The starting design is an antibody Fv, a heavy chain (H:) paired with a light chain (L:), set against KH domain-containing, RNA-binding, signal transduction-associated protein 3. Every structure and every outcome described here is computed, not measured. Residues are numbered sequentially along each chain as shown.

Target: IDKFQKGEGKEDEKYIDVVINKNMKLGQKVLIPVKQFPKFNFVGKLLGPRGNSLKRLQEETLTKMSILGKGSMRDKAKEEELRKSGEAKYFHLNDDLHVLIEVFAPPAEAYARMGHALEEIKKFLIP
Starting design: VH: QVQLKQSGPGLVQPGGSLSITCTVSGFFWIGPYDHWVRQSPGKGLEWLGVINSSRRPRYNTPFTSRLSINKDNSKSQVFFKMNSLQSNDTAIYYCARAFEGEPFDTDYWGQGTLVTVSA VL: DIQMTQSPVILSVSPGERVSFSCRASQSIGFGLHWYQQRTNGSPRLLIKYAHDLESGIPSRFSGSGSGTDFTLSINSVESEDIADYYCQQWKRYAMTFGAGTKLELK

Folding the sequences together gives this model.
Amino acid sequence: IDKFQKGEGKEDEKYIDVVINKNMKLGQKVLIPVKQFPKFNFVGKLLGPRGNSLKRLQEETLTKMSILGKGSMRDKAKEEELRKSGEAKYFHLNDDLHVLIEVFAPPAEAYARMGHALEEIKKFLIP
Amino acid sequence: QVQLKQSGPGLVQPGGSLSITCTVSGFFWIGPYDHWVRQSPGKGLEWLGVINSSRRPRYNTPFTSRLSINKDNSKSQVFFKMNSLQSNDTAIYYCARAFEGEPFDTDYWGQGTLVTVSA
Amino acid sequence: DIQMTQSPVILSVSPGERVSFSCRASQSIGFGLHWYQQRTNGSPRLLIKYAHDLESGIPSRFSGSGSGTDFTLSINSVESEDIADYYCQQWKRYAMTFGAGTKLELK
């Protein structure tokens, strides 16, 4: 049902898309190649001593990084228990192991931070 | 900026099947969580299921035997199929999208698809 | 399944009045609750997430409170555009469940 017969016309086709300076949320899922390198401890390399490598990486790129998916938890029996528990926060355990990179910033800045983060994370995904 | 556009309304005979395609556009997040929810006068809003970024679905228990959710990430399309519809399946069906970091923050909803199952 | 009970079924108010919507969960869900607005012929719109957090673009007259099993959505001063159905939804556990809704209407 069309309730807006009035006002239709050329204005609907000529909107100027103004660049908005408000923050946007940008995310990228980066697969960890455990199938190609099954004996390499990527999670350990990403975290570094006491988790400091990942912490520094997040600070330098101004992004949030999370290691998620199957194999992201140390205790595999507990991981399976949580995956089966029905708790929504553990649904990611049905995915392959990956790093989720998140940015919350104005559009141009968000894309720049994501690009930088992707460049830096690659260094950790090679044995 | 994100838009979810659903394929048009359906008239389904009892015992028939329903297919809805949800096409996502805008500049966004790749591979998120895609939910399906329906709304009927008798039961209100019901969550039907979700498919994650790796194409692994989870269905609400009453629908497990007759519901299939799939997606094609390269085309930004989510596919909903439900079999064996009866008159109490008459409802408006919605797709909704959330992001993996906040998988249940359904910020984006489709326009809804009215599905009528004639008795 | 976690059952969500909303009350009252209908709220009838005059413009400018303060209103409160109640939602109760059958078991504790912490802050795992969202509030939605649905105007006539519209899709649900996320208003409040995590029981308290106002979604971007939602007027500040909306607020949320509560945790565990008892939750409240409030509109400080009702405007005509607020006439809609309001739903709570838990997302703590599968299956996600909604309350039956509260209709806000003008006297």

In its modelled pose the heavy chain does most of the work. H:Phe28 and H:Trp29 lie against a target strand, Lys25 to Gly27, and H:Trp29 also reaches target Leu100. H:Tyr33, H:Val50, H:Asn52 and H:Arg58 surround target Phe91, an exposed aromatic ring. H:Asn52 also hydrogen-bonds to target Asp95, H:Ser53 to target Lys29, H:Ser54 to both, and H:Arg56 to the backbone of target Asn94. H:Glu100 packs on target Leu68, His98 and Leu100 and hydrogen-bonds to His98, though it sits near the like charge of Asp95. H:Glu102 pairs with target Lys25, and H:Phe104 rests on target Ala88. The light chain grips the loop at target Ser85 to Ala88, largely through backbone hydrogen bonds from L:Lys92 and L:Tyr94. This design is the first incumbent.

Effect on affinity, L:Lys92→Arg + L:Met96→Ile: predicted detrimental. L:Lys92 bonds to target Ala88 backbone to backbone, and L:Met96 only grazes that alanine. The model finds no reliable placement for the variant, so its contacts are unknown. Arginine keeps the positive charge and the backbone, and the old contacts do not explain the loss. The incumbent stays.

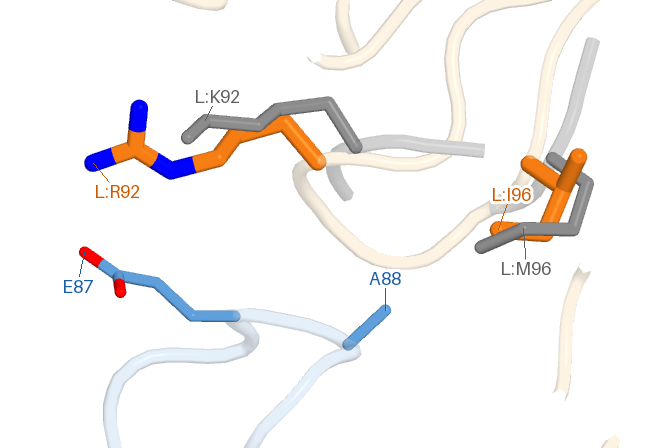
Close-up of L:Lys92→Arg and L:Met96→Ile, with target Glu87 and Ala88. Throughout, dashed lines are the polar contacts of just the one model drawn; a bond that most other predictions lack is treated as absent in the text.

Think of H:Tyr33→Ser + H:Arg56→Ile as a predicted downgrade to binding. In the incumbent, H:Tyr33 lies on target Phe91, while H:Arg56 packs on target Asn94 and hydrogen-bonds to its backbone. The variant's pose cannot be trusted, so what replaces these contacts is unclear. Isoleucine's side chain cannot hydrogen-bond, which may contribute, but the two mutations are not separated here. The incumbent is unchanged.

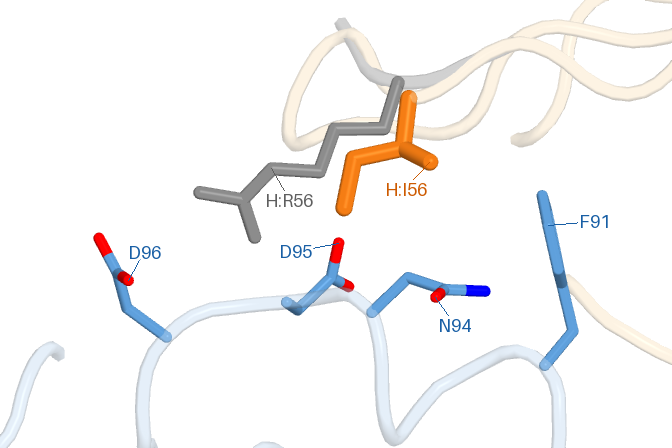
Close-up of H:Arg56→Ile, the variant laid onto the earlier design's pose, with target Phe91, Asn94, Asp95 and Asp96.

Predicted affinity for the H:Tyr33→Ser variant goes down. This mutation stands alone, so the loss belongs to position 33. Tyrosine offers target Phe91 a broad aromatic face; serine is small and polar, and probably leaves that ring poorly covered. Again the variant has no dependable pose to confirm this. The incumbent stands.

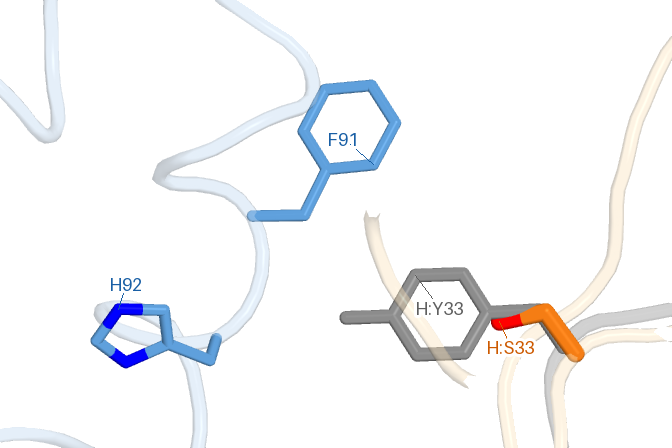
Close-up of H:Tyr33→Ser, with target Phe91 and His92.

Effect on affinity, H:Phe28→Tyr: predicted detrimental. H:Phe28 packs on target Leu26, a contact between two nonpolar side chains. Tyrosine keeps the ring but adds a polar hydroxyl, which may be unwelcome beside leucine. The variant's own contacts are not resolved with confidence. The incumbent remains.

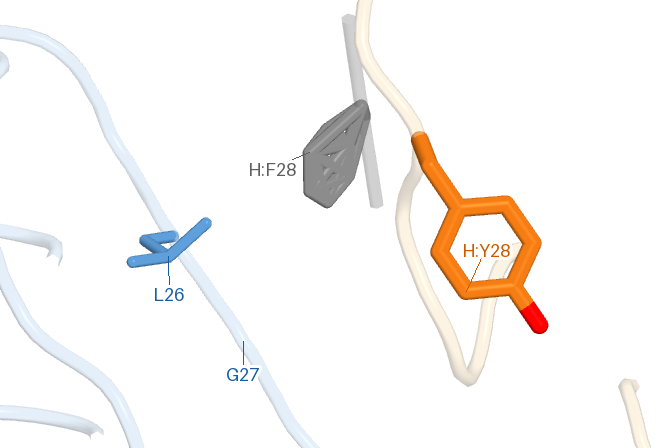
Close-up of H:Phe28→Tyr, the variant laid onto the earlier design's pose, with target Leu26 and Gly27.

Think of H:Phe27→Gln + H:Tyr33→Phe + H:Asn52→Arg + L:Lys92→Trp as a predicted downgrade to binding. H:Phe27 has no steady target contact. H:Tyr33 covers target Phe91, H:Asn52 touches the same ring and hydrogen-bonds to target Asp95, and L:Lys92 holds target Ala88 through its backbone. Phenylalanine at H:33 would keep an aromatic ring, so the bulkier side chains at the other two contact positions may be harder to fit. With four mutations and an uncertain pose, no single culprit can be named. The incumbent holds.

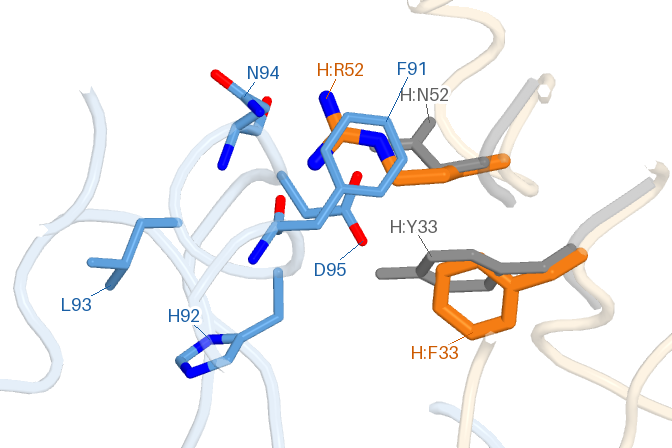
Close-up of H:Asn52→Arg and H:Tyr33→Phe, the variant laid onto the earlier design's pose, with target Phe91, His92, Leu93, Asn94 and Asp95.

Predicted affinity for the H:Ile30→Val + H:Asn52→Lys + H:Glu100→Leu + L:Tyr94→Arg variant goes down. H:Ile30 only brushes target Gly27, but the other three are working residues: H:Asn52 at Phe91 and Asp95, H:Glu100 at Leu68, His98 and Leu100, and L:Tyr94 on Ala88 and Phe91, with a backbone bond to Gly86. Leucine escapes the like charge of target Asp95 but cannot hydrogen-bond to His98 through its side chain, a plausible part of the cost. The model does not settle on a pose, and the shares stay mixed. The incumbent is kept.

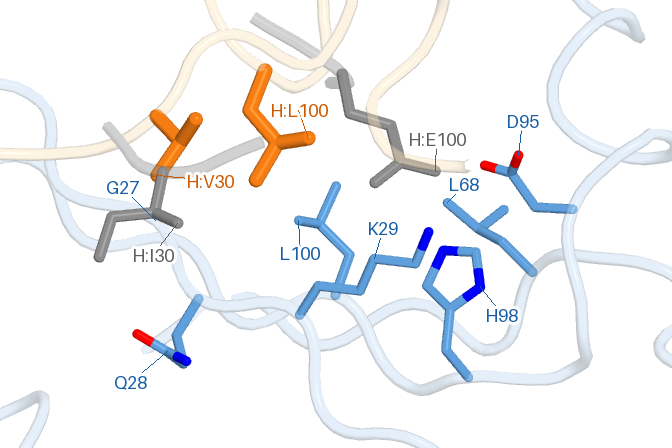
Close-up of H:Glu100→Leu and H:Ile30→Val, the variant laid onto the earlier design's pose, with target Gly27, Gln28, Lys29, Leu68, Asp95, His98 and Leu100.

Effect on affinity, H:Phe28→Tyr + H:Trp29→Phe + H:Asn52→Asp + H:Phe104→Ile: predicted detrimental. H:Phe28 and H:Trp29 face the strand at target Lys25 to Gly27, H:Asn52 serves Phe91 and Asp95, and H:Phe104 packs on Ala88. H:Phe28→Tyr is already unfavorable alone, so it may account for some of the drop. What the other three add cannot be read from an unreliable pose. The incumbent stays in place.

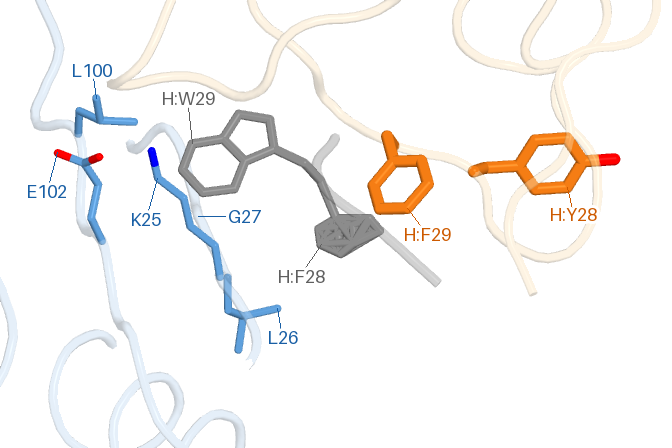
Close-up of H:Trp29→Phe and H:Phe28→Tyr, the variant laid onto the earlier design's pose, with target Lys25, Leu26, Gly27, Leu100 and Glu102.

Think of H:Asn52→His + H:Ser53→Asp + H:Arg56→Gln + H:Glu102→Tyr as a predicted downgrade to binding. These positions supply polar contacts: H:Asn52 to target Asp95, H:Ser53 to Lys29, H:Arg56 to the backbone of Asn94, and H:Glu102 in a salt bridge with Lys25. Tyrosine at H:102 has no negative charge to pair with that lysine, which may hurt. The new contacts are not confidently placed, and the four effects are inseparable. The incumbent carries on.

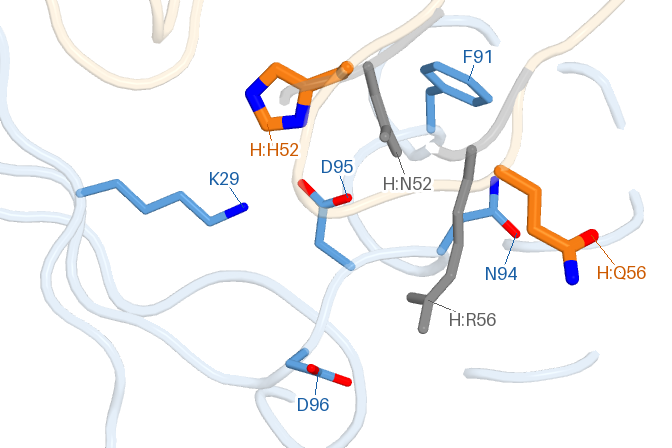
Close-up of H:Arg56→Gln and H:Asn52→His, the variant laid onto the earlier design's pose, with target Lys29, Phe91, Asn94, Asp95 and Asp96.

Predicted affinity for the H:Ile30→Thr + H:Phe104→Trp variant goes up. H:Ile30 barely meets target Gly27; H:Thr30 bonds to Gly27 backbone to backbone, and its side chain hydrogen-bonds to the backbone of Lys29. H:Trp104 still packs on target Ala88, as phenylalanine did. The new polar contacts suggest that threonine's hydroxyl suits this strand edge better than a greasy side chain, though the pair is tested together. This variant becomes the incumbent.

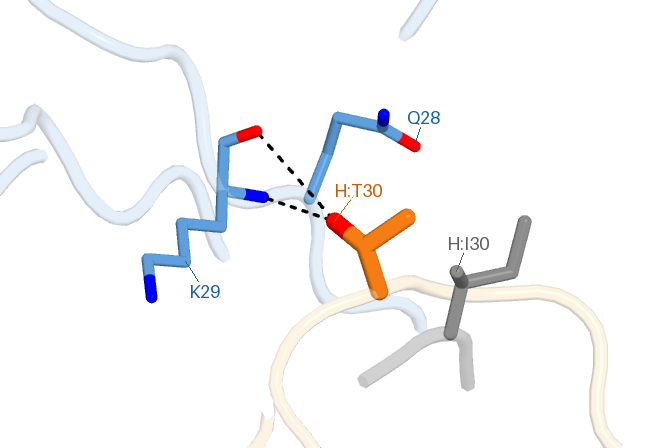
Close-up of H:Ile30→Thr, with target Gln28 and Lys29.

Effect on affinity, H:Thr30→Ser + H:Ser54→Gly: none expected. H:Ser30 keeps the side-chain bond to the backbone of target Lys29 but loses the backbone bond to Gly27. H:Gly54 gives up H:Ser54's hydrogen bond to Lys29, while H:Trp104 gains packing on target Phe91. Gains and losses may roughly cancel. The incumbent, with threonine and serine, is retained.

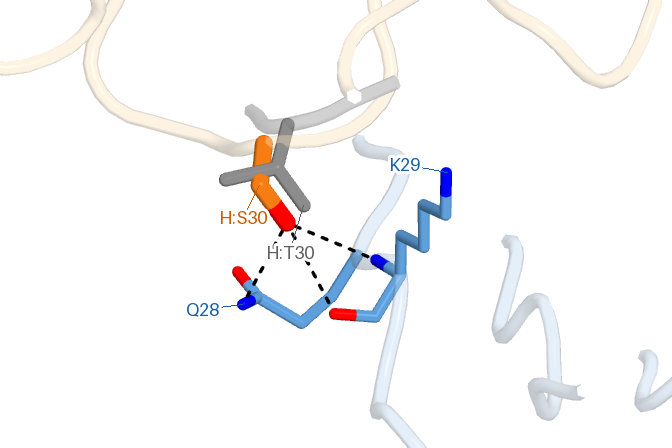
Close-up of H:Thr30→Ser, with target Gln28 and Lys29.

Think of H:Gly31→Thr as a large predicted upgrade to binding. Glycine, with no side chain, hardly touches target Lys29; threonine packs on Gly27, Gln28, Lys29 and Leu100. Elsewhere H:Trp29 gains a backbone bond to Gly27 and H:Arg56 a salt bridge with Asp95, while H:Thr30 loses its bond to the backbone of Lys29 and H:Val50 its packing on Phe91. H:Glu102 also comes near the like charge of target Glu102. The likely reason for the gain is simple: a small side chain fills space that glycine leaves empty. This single mutation is carried forward.

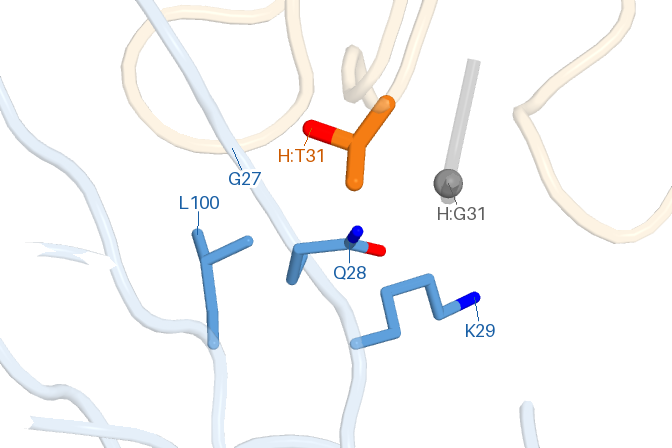
Close-up of H:Gly31→Thr, with target Gly27, Gln28, Lys29 and Leu100.

Predicted affinity for the H:Trp29→Ser + H:Arg56→Asn + H:Pro57→Thr + L:Trp91→Thr variant goes up. H:Trp29 packs on target Leu26, Gln28, Tyr111 and Met114 and bonds to Gly27 through its backbone; H:Ser29 trades all this for packing on Gly27 and a side-chain bond to its backbone. H:Asn56 keeps the contacts with Asn94, hydrogen-bonds to Asp95 in place of arginine's salt bridge, and adds packing on Phe91. H:Pro57 and L:Trp91 make only marginal contacts, as do their replacements. Asparagine's short polar side chain seems to suit its site, but the gain cannot be assigned to any one of the four. H:Thr30 now hydrogen-bonds to target Gln28, and H:Val50 is back on Phe91. This is the new incumbent.

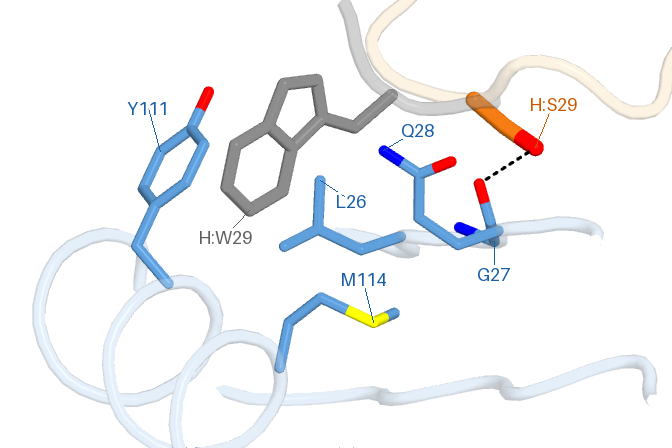
Close-up of H:Trp29→Ser, with target Leu26, Gly27, Gln28, Tyr111 and Met114.

Effect on affinity, H:Phe28→Ile + H:Tyr33→Glu: predicted detrimental. H:Phe28 now only skims target Lys25 and Leu26, and isoleucine loses even that. H:Glu33 barely meets target Phe91, where tyrosine packs; a charged, non-aromatic side chain is probably a poor partner for that ring. H:Glu100 also loses its packing on Leu68 and its bond to His98. The incumbent remains.

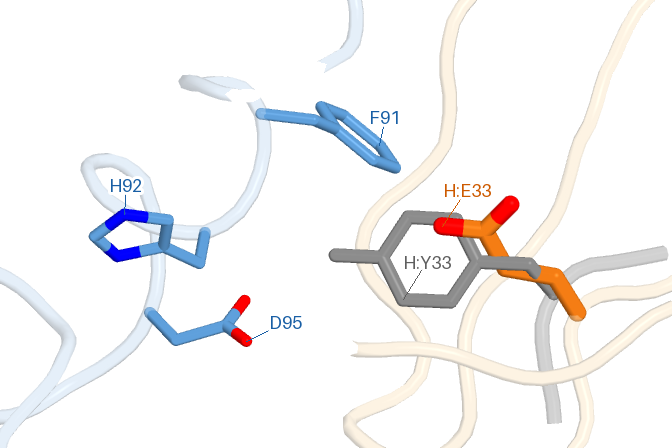
Close-up of H:Tyr33→Glu, with target Phe91, His92 and Asp95.

Think of H:Ser54→Gly + L:Tyr94→Phe as a predicted neutral edit for binding. H:Gly54 loses the hydrogen bond to target Lys29. L:Phe94 keeps the backbone bond to Gly86 and the packing on Ala88 and Phe91, which suggests that the ring matters more here than tyrosine's hydroxyl. H:Val50 leaves Phe91 and H:Trp104 drops its bond to the backbone of Ala88, while L:Arg93 shifts its packing from Gly86 to Glu87. The incumbent is not replaced.

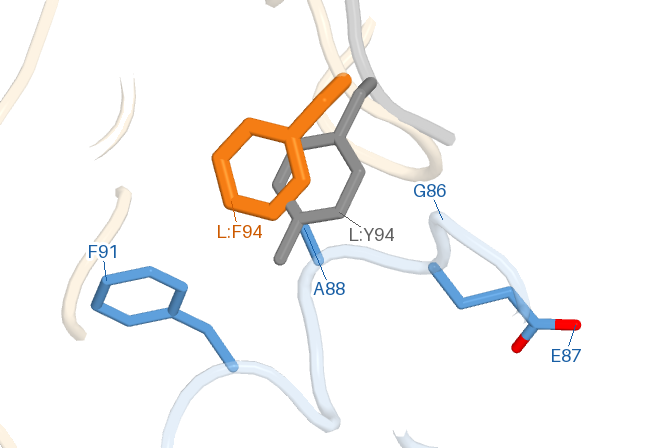
Close-up of L:Tyr94→Phe, with target Gly86, Glu87, Ala88 and Phe91.

Predicted affinity for the H:Ser29→Lys + H:Glu100→Pro + H:Glu102→Gln + H:Asp107→Leu variant goes down, and by a large margin. H:Glu100 loses its packing on target Leu68, His98 and Leu100 and its bond to His98; H:Pro100 merely grazes Lys25 and Glu102. H:Lys29 keeps only a backbone bond to Gly27, H:Gln102 loses a slight contact with Lys25, and H:Asp107 touches nothing before or after. Proline's side chain cannot hydrogen-bond, so H:100 is a likely contributor, though not an isolated one. The incumbent stands.

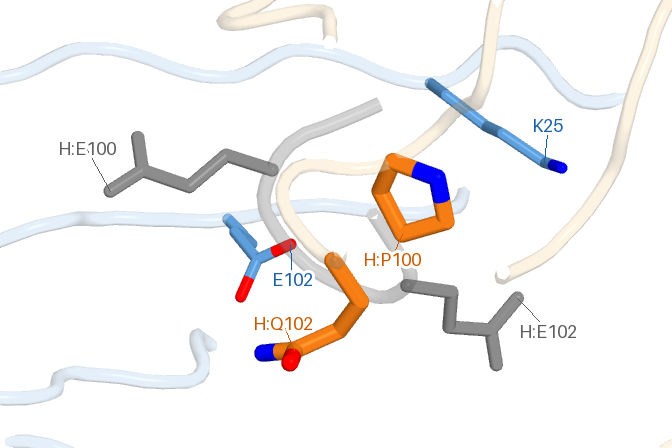
Close-up of H:Glu100→Pro and H:Glu102→Gln, the old binder laid onto the new pose, with target Lys25 and Glu102.

Effect on affinity, H:Phe28→Ser + H:Tyr33→Leu + H:Glu100→Ser + L:Tyr94→Phe: predicted detrimental. H:Leu33 still packs on target Phe91, and L:Phe94 keeps its predecessor's contacts. H:Ser28 makes only glancing contacts, as phenylalanine did. The clearest loss is at H:100, where serine, probably too short, only brushes Leu100. New contacts from H:Phe99 to Lys25 and from the backbone of H:Gly101 to target Glu102 do not make up the difference. The incumbent is kept.

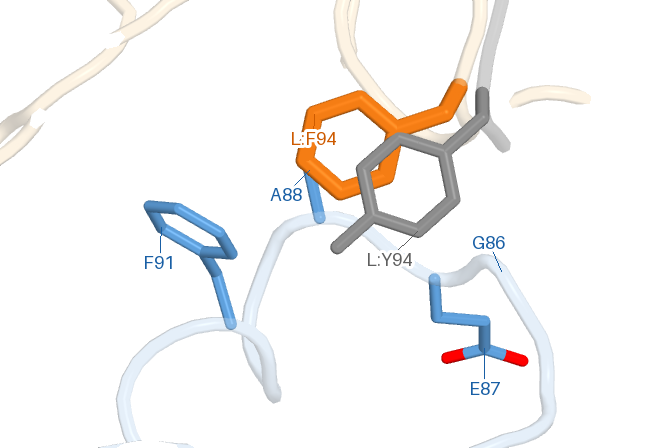
Close-up of L:Tyr94→Phe, with target Gly86, Glu87, Ala88 and Phe91.

Think of H:Thr30→Asn as a predicted neutral edit for binding. Asparagine keeps the hydrogen bond to target Gln28, packs on that residue and adds a bond to the backbone of Lys29. The contacts do not show why these additions bring no gain. The incumbent keeps its threonine.

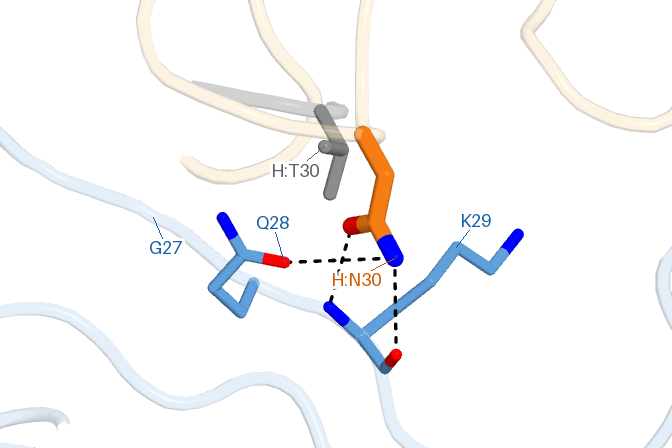
Close-up of H:Thr30→Asn, with target Gly27, Gln28 and Lys29.

The overall best is therefore the variant that brought in H:Ser29 and H:Asn56, with H:Thr30, H:Thr31 and H:Trp104 already in place. It is predicted to bind far better than the starting design.

Best design: VH: QVQLKQSGPGLVQPGGSLSITCTVSGFFSTTPYDHWVRQSPGKGLEWLGVINSSRNTRYNTPFTSRLSINKDNSKSQVFFKMNSLQSNDTAIYYCARAFEGEPWDTDYWGQGTLVTVSA VL: DIQMTQSPVILSVSPGERVSFSCRASQSIGFGLHWYQQRTNGSPRLLIKYAHDLESGIPSRFSGSGSGTDFTLSINSVESEDIADYYCQQTKRYAMTFGAGTKLELK

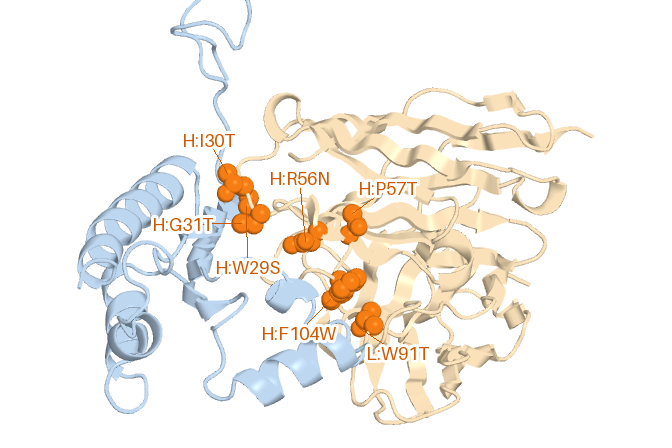
The whole final complex, target pale blue and binder pale orange, with the side chains that differ from the start as orange spheres.

What this target wants, as far as the predictions show, is a snug, mostly polar fit along its strand and an aromatic cover for its exposed ring. Along target Gly27 to Lys29, they favor small hydroxyl side chains at H:30 and H:31. Threonine at H:31 has the clearest support, since it was tested alone; at H:30, serine and asparagine look about as good as threonine. Serine at H:29 is part of a favorable set, but its own share is unknown.

Around target Phe91, the predictions favor tyrosine at H:33 and disfavor serine there; glutamate, leucine and phenylalanine appear only in losing combinations. At L:94 an aromatic ring seems sufficient, with or without the hydroxyl. Asparagine is the best-supported choice at H:52, where every replacement came in a losing group, and at H:56, where it arrived in a winning one. Both reach target Asp95.

At H:100 glutamate is worth keeping despite its nearness to Asp95: leucine, proline and serine all accompany losses, though never alone. H:Trp104 suits the surface at target Ala88, while H:Ser54 can become glycine at little predicted cost. The things to avoid are tyrosine at H:28, the loss of the ring at H:33 and, more tentatively, any trade of H:Glu100 for a side chain that cannot reach target His98.